# A nanobody on the charged helices of a DUF892 family protein

## The target and its site

The target is a bacterial DUF892 family protein, and the stretch modelled here may be a single domain of it. The binder is a nanobody, a single antibody domain that reaches its target mainly through three loops, CDR1, CDR2 and CDR3. Every structure and every verdict on binding below comes from computation; nothing has been measured at the bench.

Target sequence: MHDRHREHGPEKSAEAVSGIVKLRKMAEHWISHNEEHARAYRLWASRAREAGCEEPGEILEEIASEIAEQNERFMKIIHIIDSADRAD

Starting nanobody: QVQLVESGGGLVQPGGRLRLSCAASGFFFPIYGMQWYRQSPGTERELVAAINKFGDKADYGDSVKGRFTISRDNAKTTVYLEMNSLKPEDTATYYCSADVGRRQYWGRGTQVTVSS

The two are predicted to dock like this:
């Protein structure tokens, strides 16, 4: 009995560990990318308000704040991964 | 409770410089972007500068770009604004700001007055 297919054993395989490491790296990337967007939205909000476009400016500020909260959720993903790795 | 406390404002002559500080507490500072805003009486508040959580990328309002520099020290939970080549138009109350959760928090502000 055996298979030629790759099977992950019941313990963490090299592929599973690599996937978790990649997920952590992706979450850090998404946070960084979102920070760039949020800063751009606040800059354009300021330009919009100076041009007399008050409502678009307010909406952009709200979007930037929502992005900040989204990044808190990505940090939670990183925290969960880091806590599992430490094995308590 | 989120607290932001600005300091370093004052009276300065045109062409002068000032360094503002904002001491932050009540949240986990290293994971949040920080901003400086300013406001003169009778006007809307204006973005001056914004910095990412790492301190390695920043954006500036059009009227201050090239003259002001935002920076942060995560170990001291402090954000800074170095202001050079100050002009009378820079006269305003300067506010430190952060988005924590879905809420934007503000300090009480520090006054900067540029007058010849």
């Amino acid at each position: 009995m055996h298979d030629r297919h790759r099977e992950h054993g019941p313990e963490k395989s090299a592929e599973a560990v690599s996937g978790i490491v990649k997920l952590r790296k992706m979450a850090e990337h998404w946070i960084s990318h979102n920070e760039e967007h949020a800063r751009a939205y606040r800059l354009w909000a300021s330009r919009a308000r100076e041009a007399g476009c008050e409502e678009p400016g307010e909406i952009l500020e709200e979007i930037a704040s929502e992005i900040a909260e989204q990044n808190e959720r990505f940090m939670k993903i990183i925290h969960i991964i880091d806590s599992a790795d430490r094995a308590d | 409770q989120v607290q932001l406390v600005e300091s370093g404002g004052g009276l300065v002559q045109p062409g002068g410089r000032l360094r503002l500080s904002c001491a932050a507490s009540g949240f986990f500072f290293p994971i949040y972007g920080m901003q400086w805003y300013r406001q003169s009486p009778g006007t809307e508040r204006e973005l001056v500068a914004a910095i990412n959580k790492f301190g390695d990328k920043a954006d500036y309002g059009d009227s201050v770009k090239g003259r002001f520099t935002i920076s942060r020290d995560n170990a001291k939970t402090t954000v800074y604004l170095e202001m050079n080549s100050l002009k009378p138009e820079d006269t305003a109350t300067y506010y430190c700001s952060a988005d924590v959760g879905r809420r934007q928090y503000w300090g009480r502000g520090t006054q900067v007055t540029v007058s010849s």

Residues are numbered sequentially along each chain, not by an antibody numbering scheme.

The site lies on helices and is crowded with charge. Glutamates at 28, 35, 50, 54, 61, 69 and 72 alternate with arginines at 39, 42, 47 and 49. Between them lie smaller or greasier patches: Ile31, Ala38, Leu43, Ser65, Ala68 and Met75. A binder here has to match each charge with its opposite and find the few places where nonpolar surface can be buried.

In the starting design, CDR1 lies near the target's Met75, Glu72 and Arg42. CDR2 runs along Ile31, Glu35 and Arg39, and CDR3 reaches Arg42, Ser65, Glu69 and Glu72. Framework residues add contacts towards Arg47, Arg49, Glu54 and Glu61. This design is the first reference.

## CDR1 and CDR2 near Glu72 and Arg39

The first candidate carries two edits, tyrosine 32 to leucine in CDR1 and isoleucine 51 to leucine in CDR2. Tyrosine 32 hydrogen-bonds to the target's Glu72 and rests against it, while isoleucine 51 only grazes the target's Arg39. The candidate ranks worse, and the starting design remains the reference. The model does not place either new leucine with confidence. A likely factor is that leucine cannot offer Glu72 a hydrogen bond, though the two edits are not separated.

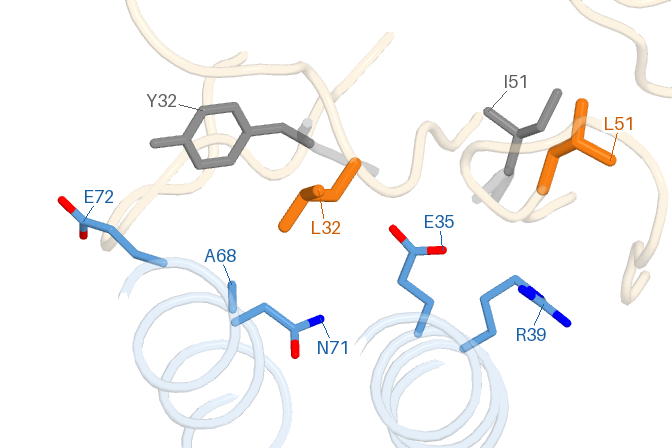
Tyrosine 32 to leucine and isoleucine 51 to leucine, with the old side chains in gray, the new ones in orange and target residues Glu35, Arg39, Ala68, Asn71 and Glu72 in blue. Dashes in these pictures mark polar contacts in a single prediction; the discussion ignores those that don't recur across predictions.

The next candidate pairs isoleucine 51 to tyrosine with alanine 58 to lysine, both in CDR2. Each original residue makes only slight contact with the target's Arg39. Here the modelled interface deteriorates, and neither edit is kept. Both new side chains lack a reliable position. Lysine 58 would bring a positive charge towards an arginine, and tyrosine 51 would add bulk; either could plausibly hurt, and the pair cannot say which does.

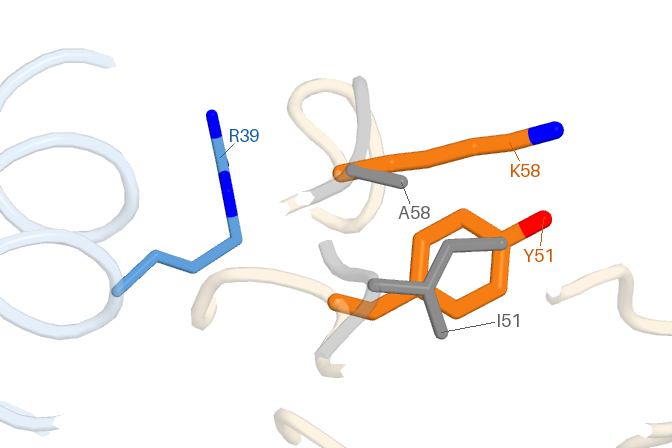
Isoleucine 51 to tyrosine and alanine 58 to lysine, laid onto the earlier design's pose, with the target's Arg39.

## Positions 99, 53 and 59

Attention moves to CDR3 with a single edit, aspartate 99 to tryptophan. Aspartate 99 forms a salt bridge with the target's Arg42, and it hydrogen-bonds to and packs against the target's Ser65. The edit is predicted to impair binding, so the starting design stays in place. The tryptophan has no dependable placement. The probable reason is the loss of a negative charge facing Arg42, which a large neutral ring does not replace.

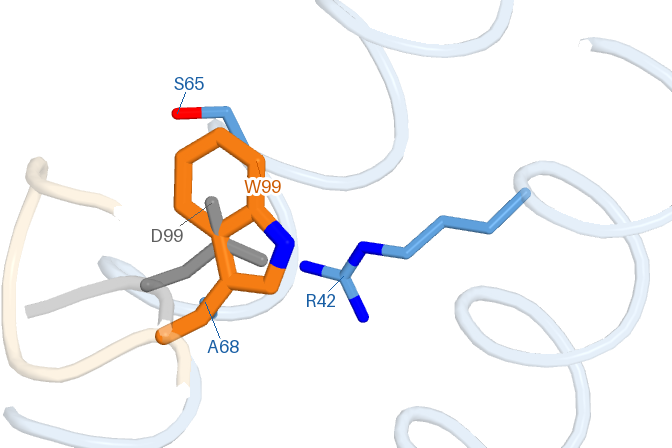
Aspartate 99 to tryptophan, with target residues Arg42, Ser65 and Ala68.

In CDR2, the next candidate changes lysine 53 to arginine. Lysine 53 packs against the target's Ile31, close to the glutamates at that end of the site. Predicted binding is far stronger, and this candidate becomes the best design so far. Arginine 53 now forms salt bridges with the target's Glu28 and Glu35 and packs on Ile31 and Glu35, and the backbone at position 53 hydrogen-bonds to Glu35. The edit stands alone, so the gain belongs to it. Both residues are positive, but arginine is larger and spreads its charge over a broader group, which probably helps it engage two acidic residues while still covering Ile31.

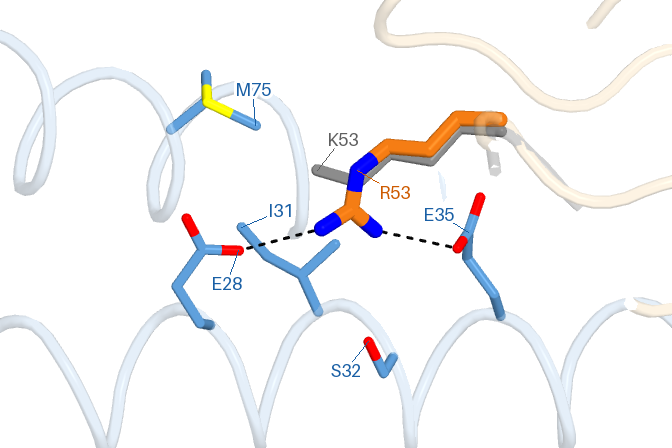
Lysine 53 to arginine, with target residues Glu28, Ile31, Ser32, Glu35 and Met75.

With arginine 53 in place, aspartate 99 is edited to glutamate. The aspartate still has its salt bridge to the target's Arg42 and its hydrogen bond and packing at Ser65. This candidate ranks far worse and is set aside. The model cannot settle the glutamate's position. Glutamate has the same charge on a longer side chain, so a negative charge alone does not seem to secure this spot; the contacts do not show why the penalty is so large.

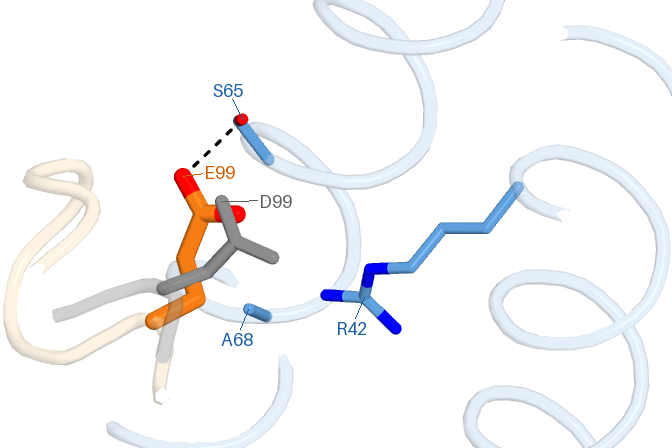
Aspartate 99 to glutamate, with target residues Arg42, Ser65 and Ala68.

Two charge reversals in CDR2 follow together: arginine 53 to glutamate and aspartate 59 to arginine. Arginine 53 serves the target's Glu28 and Glu35 as described above, and aspartate 59 forms a salt bridge with the target's Arg39. The double edit is predicted to be very harmful, and the design with arginine 53 stays the best so far. Neither new side chain is confidently positioned. Like charges would now face each other at both places, and repulsion is the natural inference, though the share owed to each edit is unknown.

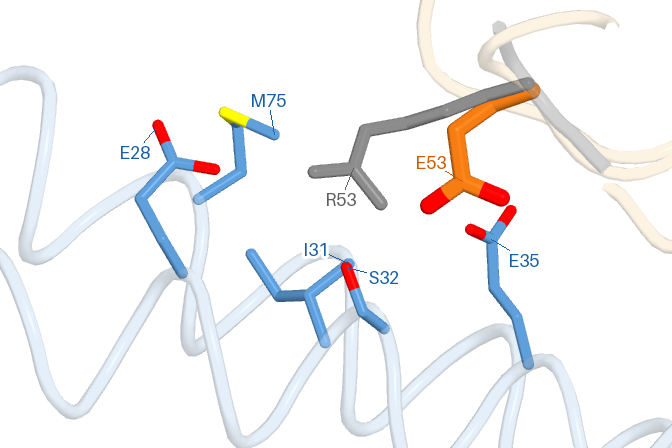
Arginine 53 to glutamate, laid onto the earlier design's pose, with target residues Glu28, Ile31, Ser32, Glu35 and Met75.

## CDR1 and CDR3 from Ala38 to Glu72

The next candidate joins glutamine 35 to tryptophan in CDR1 with arginine 102 to serine in CDR3. Glutamine 35 packs on the target's Arg42. Arginine 102 forms salt bridges with the target's Glu66 and Glu69 and packs on both. The modelled interface improves, and both edits are carried forward. Tryptophan 35 now spreads across the target's Ala38, Arg39 and Arg42, while serine 102 keeps a hydrogen bond to Glu69 and still packs on it. Nearby, the binder's tyrosine 37 picks up hydrogen bonds to the target's Arg42 and Glu61, while arginine 45 gives up its salt bridge to Glu61. The wider aromatic surface may more than repay the lost charge pairs, but the edits arrive together and neither can be credited alone.

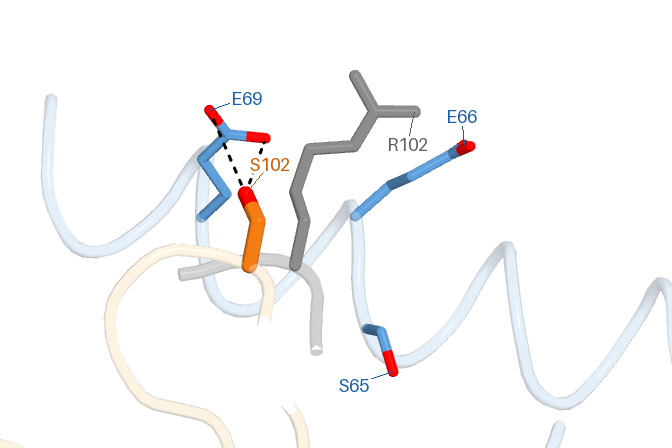
Arginine 102 to serine, with target residues Ser65, Glu66 and Glu69.

Tyrosine 32 to threonine and glycine 101 to arginine make up the following candidate. Tyrosine 32 bonds to and packs on the target's Glu72, and glycine 101 reaches the same glutamate with a hydrogen bond from its backbone. Predicted binding is weaker, and the edits are dropped. Threonine 32 holds no lasting contact with the target. Arginine 101 keeps the backbone hydrogen bond, but its new side chain adds no contact of its own. The visible loss is therefore at position 32, where a small side chain probably cannot reach what tyrosine reaches, although the arginine may also contribute.

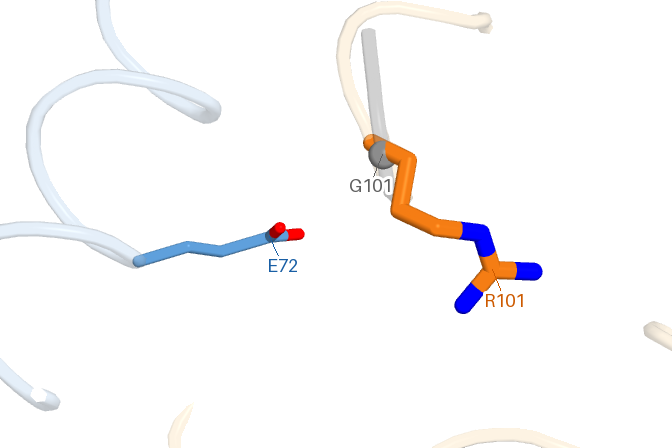
Glycine 101 to arginine, with the target's Glu72.

## CDR2 and the adjoining part of CDR1

A single CDR2 edit comes next, alanine 50 to tyrosine. Alanine 50 packs on the target's Arg39. The candidate ranks far worse, leaving the best design so far unchanged. No trustworthy position emerges for the tyrosine. Since the edit is made alone, the loss is its own, and the likeliest cause is size: a large ring replaces a methyl group where binder and target already meet closely.

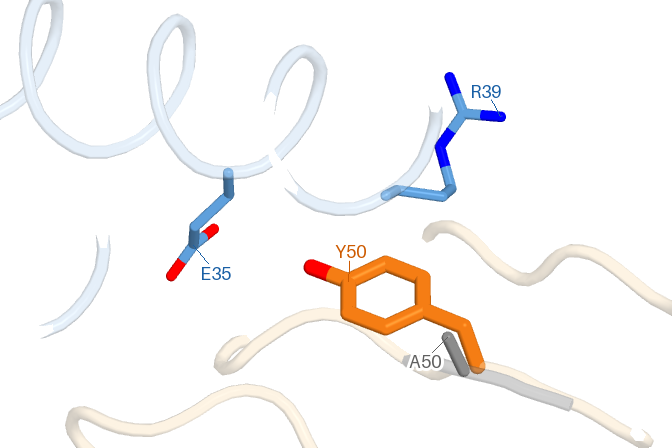
Alanine 50 to tyrosine, with target residues Glu35 and Arg39.

Isoleucine 31 to glycine in CDR1 is then combined with arginine 53 to leucine in CDR2. Isoleucine 31 packs on the target's Met75. Arginine 53 has its salt bridges to Glu28 and Glu35, its backbone hydrogen bond to Glu35, and packing on Ile31, Glu35 and Met75. The pair is predicted to weaken binding greatly, and neither edit is retained. Glycine 31 has no steady contact. Leucine 53 still packs on the target's Ile31 and Glu35, but the salt bridges and the backbone hydrogen bond are gone, and new packing by the binder's phenylalanine 54 on Ile31 and Ser32 does not make up for them. Packing without charge appears to be too little opposite these glutamates, with the loss at Met75 perhaps adding to the cost.

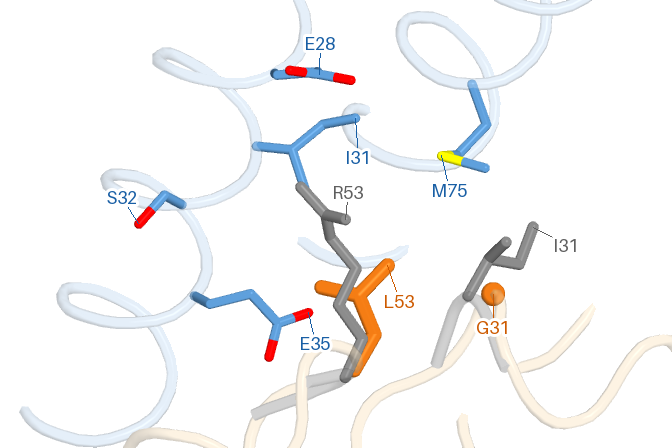
Arginine 53 to leucine and isoleucine 31 to glycine, with target residues Glu28, Ile31, Ser32, Glu35 and Met75.

Another pair spans the same two loops: glycine 33 to serine in CDR1 and phenylalanine 54 to leucine in CDR2. Glycine 33 lightly brushes the target's Glu35, and phenylalanine 54 makes similarly faint contact with Glu28 and Ser32. This time the candidate ranks better, and it becomes the best design so far. Serine 33 gains a hydrogen bond to Glu35, while leucine 54 has no stable contact. A small polar group beside a glutamate is a sensible source of the gain, but leucine 54 may matter in ways the contacts do not reveal.

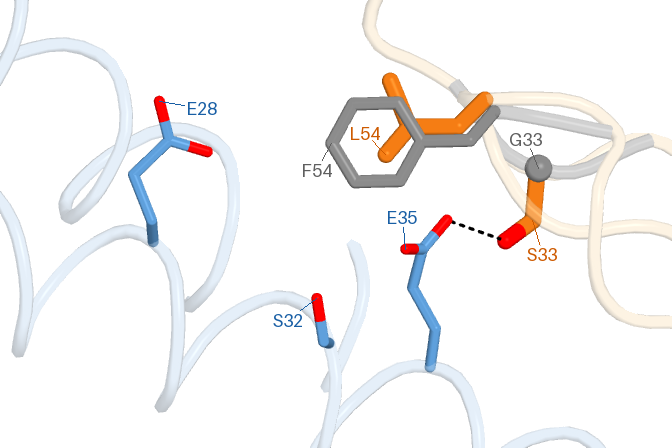
Glycine 33 to serine and phenylalanine 54 to leucine, with target residues Glu28, Ser32 and Glu35.

## Position 35 and its partners

In the next candidate, tryptophan 35 goes to glutamine and arginine 53 to asparagine. Tryptophan 35 covers the target's Ala38, Arg39 and Arg42. Arginine 53 now has a salt bridge and a backbone hydrogen bond to Glu35, with packing on Glu35 and Ile31. The modelled interface deteriorates sharply, and both edits are rejected. Neither replacement has a clear placement. The candidate gives up a broad aromatic surface and a positive charge at once, which fits the size of the loss without dividing it between them.

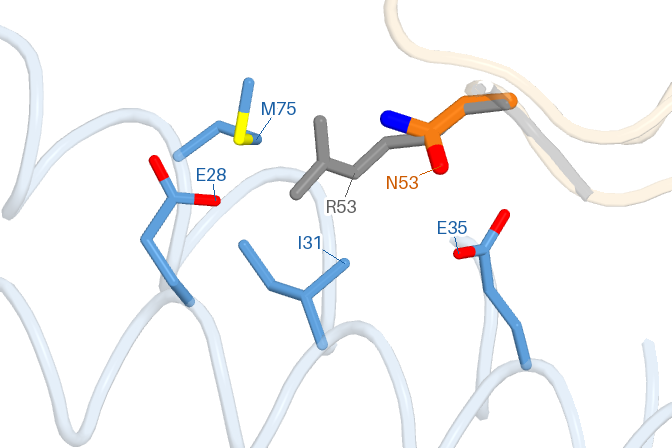
Arginine 53 to asparagine, laid onto the earlier design's pose, with target residues Glu28, Ile31, Glu35 and Met75.

Two CDR3 edits follow, aspartate 99 to glutamine and glycine 101 to histidine. Aspartate 99 pairs with the target's Arg42, hydrogen-bonds to Ser65, and packs on Ser65 and Ala68; glycine 101 supplies its backbone hydrogen bond to Glu72. The candidate ranks worse, so the reference does not change. Yet many contacts survive. Glutamine 99 hydrogen-bonds to Arg42 and Ser65, including the backbone of Ser65, and keeps its packing. Histidine 101 keeps the backbone bond to Glu72 and adds one from its side chain. On the other side, the binder's tyrosine 32 loses its hydrogen bond to Glu72, and tyrosine 37 loses those to Arg42 and Glu61. Exchanging a salt bridge for neutral hydrogen bonds is a likely part of the cost. Glutamine is also about as long as glutamate, so length alone is a poor explanation for the earlier failure of glutamate here.

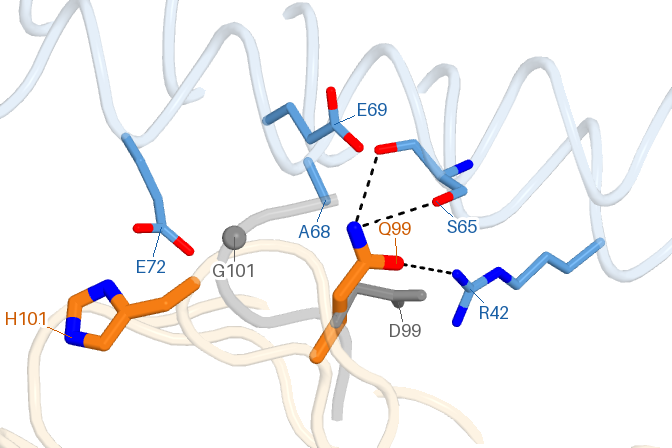
Aspartate 99 to glutamine and glycine 101 to histidine, with target residues Arg42, Ser65, Ala68, Glu69 and Glu72.

Tryptophan 35 to glutamine appears again, now beside glutamine 104 to aspartate in CDR3. The tryptophan's contacts are those given above, and glutamine 104 makes only passing contact with the target's Arg42, Glu61 and Ser65. Predicted binding is much weaker, and the candidate is discarded. Both new side chains are left without a confident position. Loss of aromatic cover over the arginines is one plausible cause; an aspartate placed between Arg42 and Glu61 could be drawn to one and repelled by the other, so its part is unclear.

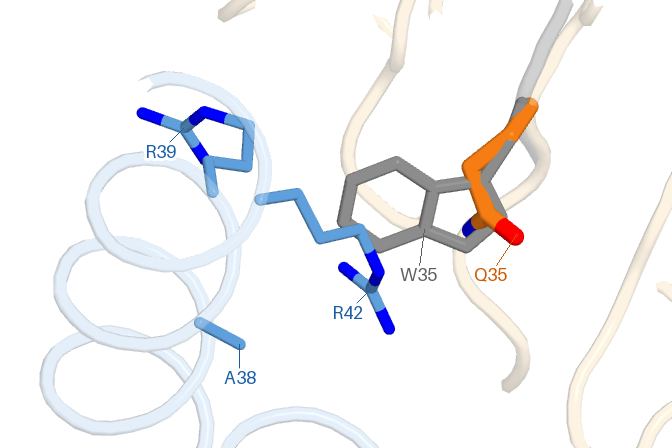
Tryptophan 35 to glutamine, with target residues Ala38, Arg39 and Arg42.

## CDR3, CDR2 and CDR1 revisited

Aspartate 99 to glutamate is now tried alone on the improved background. The aspartate's partners are the target's Arg42, Ser65 and Ala68. Once more the edit is predicted to be very harmful, and aspartate stays. The glutamate again has no reliable placement. The result holds in two backgrounds, which strengthens the case for aspartate itself, even though the contacts still offer no cause.

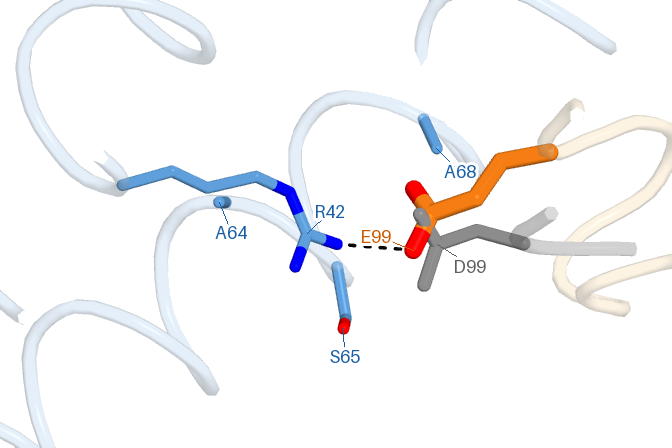
Aspartate 99 to glutamate, with target residues Arg42, Ala64, Ser65 and Ala68.

The following candidate combines tryptophan 35 to glutamine with arginine 53 to leucine. The first residue covers Ala38, Arg39 and Arg42 of the target, and the second holds Glu35 and packs on Ile31. It ranks far worse, and the best design so far stands. Neither new residue is placed with confidence. As with the asparagine pairing, aromatic surface and positive charge disappear together, and both losses probably count.

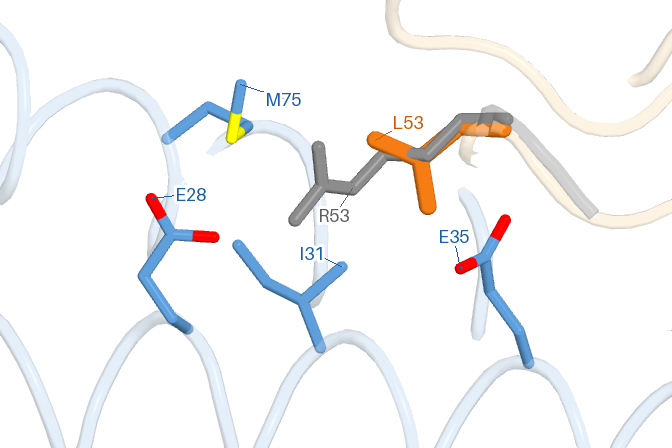
Arginine 53 to leucine, laid onto the earlier design's pose, with target residues Glu28, Ile31, Glu35 and Met75.

Serine 33 to lysine is next, alongside glutamine 104 to aspartate. Serine 33 hydrogen-bonds to the target's Glu35, and glutamine 104 has its light contacts with Arg42, Glu61 and Ser65. Binding is predicted to be badly impaired, and neither edit is adopted. The model gives no clear position for either. Lysine carries the charge that should suit Glu35, so charge matching does not explain the result; its greater size may be a problem, but the accompanying aspartate clouds the reading.

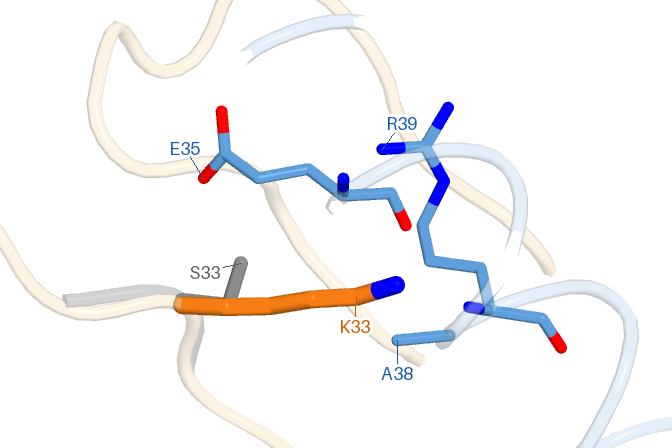
Serine 33 to lysine, laid onto the earlier design's pose, with target residues Glu35, Ala38 and Arg39.

Tryptophan 35 to tyrosine is paired with glycine 101 to arginine. The tryptophan packs on the target's Ala38, Arg39 and Arg42, and glycine 101 provides the backbone hydrogen bond to Glu72. The outcome is a large drop in rank, and the pair is not carried forward. Tyrosine 35 packs only on Arg42, while arginine 101 merely keeps the backbone bond. The binder's tyrosine 37 also loses its hydrogen bond to Glu61, and aspartate 59 its packing on Leu43. Tyrosine is aromatic but smaller, so reduced coverage is a reasonable inference, with some doubt left by the second edit.

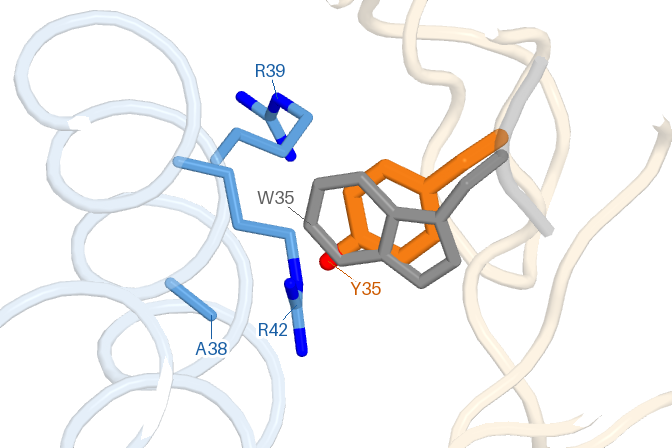
Tryptophan 35 to tyrosine, with target residues Ala38, Arg39 and Arg42.

Serine 33 to aspartate is made by itself. The serine's hydrogen bond to the target's Glu35 is what is at stake. The candidate ranks far worse, and serine is kept. The aspartate has no settled position. Here the likely reason is simple: a second negative charge is brought up to a glutamate, and the two should repel.

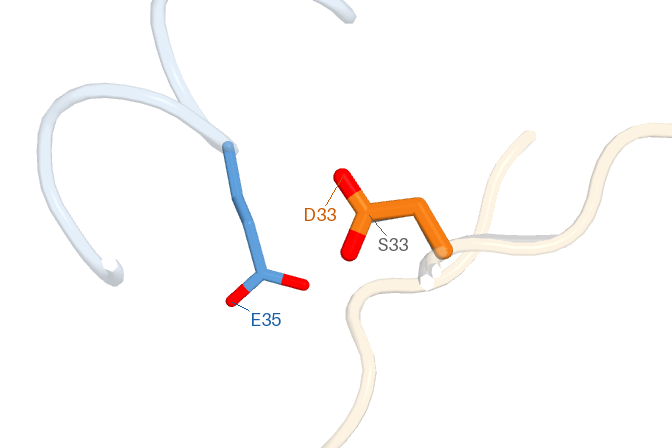
Serine 33 to aspartate, laid onto the earlier design's pose, with the target's Glu35.

## What this target wants from a binder

That was the last candidate. The overall best is the design carrying serine 33, tryptophan 35, arginine 53, leucine 54 and serine 102, and it ranks far better than the starting nanobody.

Final nanobody: QVQLVESGGGLVQPGGRLRLSCAASGFFFPIYSMWWYRQSPGTERELVAAINRLGDKADYGDSVKGRFTISRDNAKTTVYLEMNSLKPEDTATYYCSADVGSRQYWGRGTQVTVSS

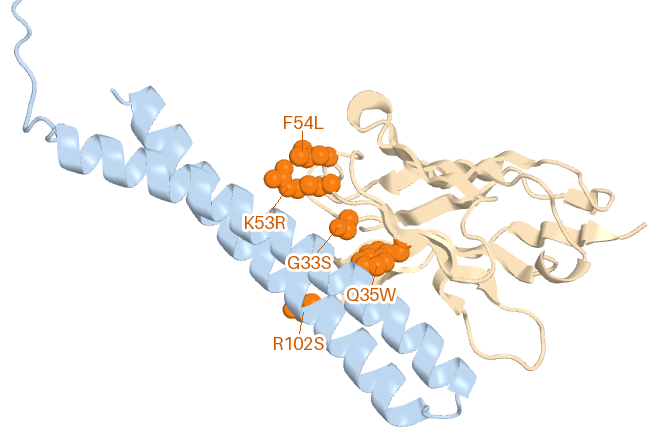
The whole final complex, with the target in pale blue, the binder in pale orange and the side chains that differ from the start as orange spheres.

The predictions favor matching charge closely along these helices. At position 53, opposite the target's Glu35 and near Glu28, they favor arginine: it beats lysine in a direct comparison, and glutamate, leucine and asparagine all do badly, though always alongside another edit. At position 99, facing Arg42 and Ser65, they favor aspartate. Tryptophan and glutamate each fail alone, and glutamine, tested with a second edit, also ranks worse while keeping many contacts.

Position 35 appears to want a broad aromatic side chain over Ala38, Arg39 and Arg42. Tryptophan arrives in a successful pair, and replacing it with glutamine or tyrosine is costly, but no candidate isolates the position. Position 33 suits a small, uncharged polar residue beside Glu35: aspartate is clearly unfavorable, while the case against lysine is less certain. Position 50 should stay small, since tyrosine there is predicted to be very harmful.

Tyrosine 32 on Glu72 and isoleucine 31 on Met75 look worth keeping, though their replacements were tested only in pairs. Glycine 101 works through its backbone, and larger residues there keep that bond without any predicted benefit. The edits to serine 102 and leucine 54 came with successful partners, so their own value remains open.

What to avoid, on this evidence, is a negative charge near Glu35, bulk at position 50, and the assumption that a residue of the same charge or the same class is a safe substitute.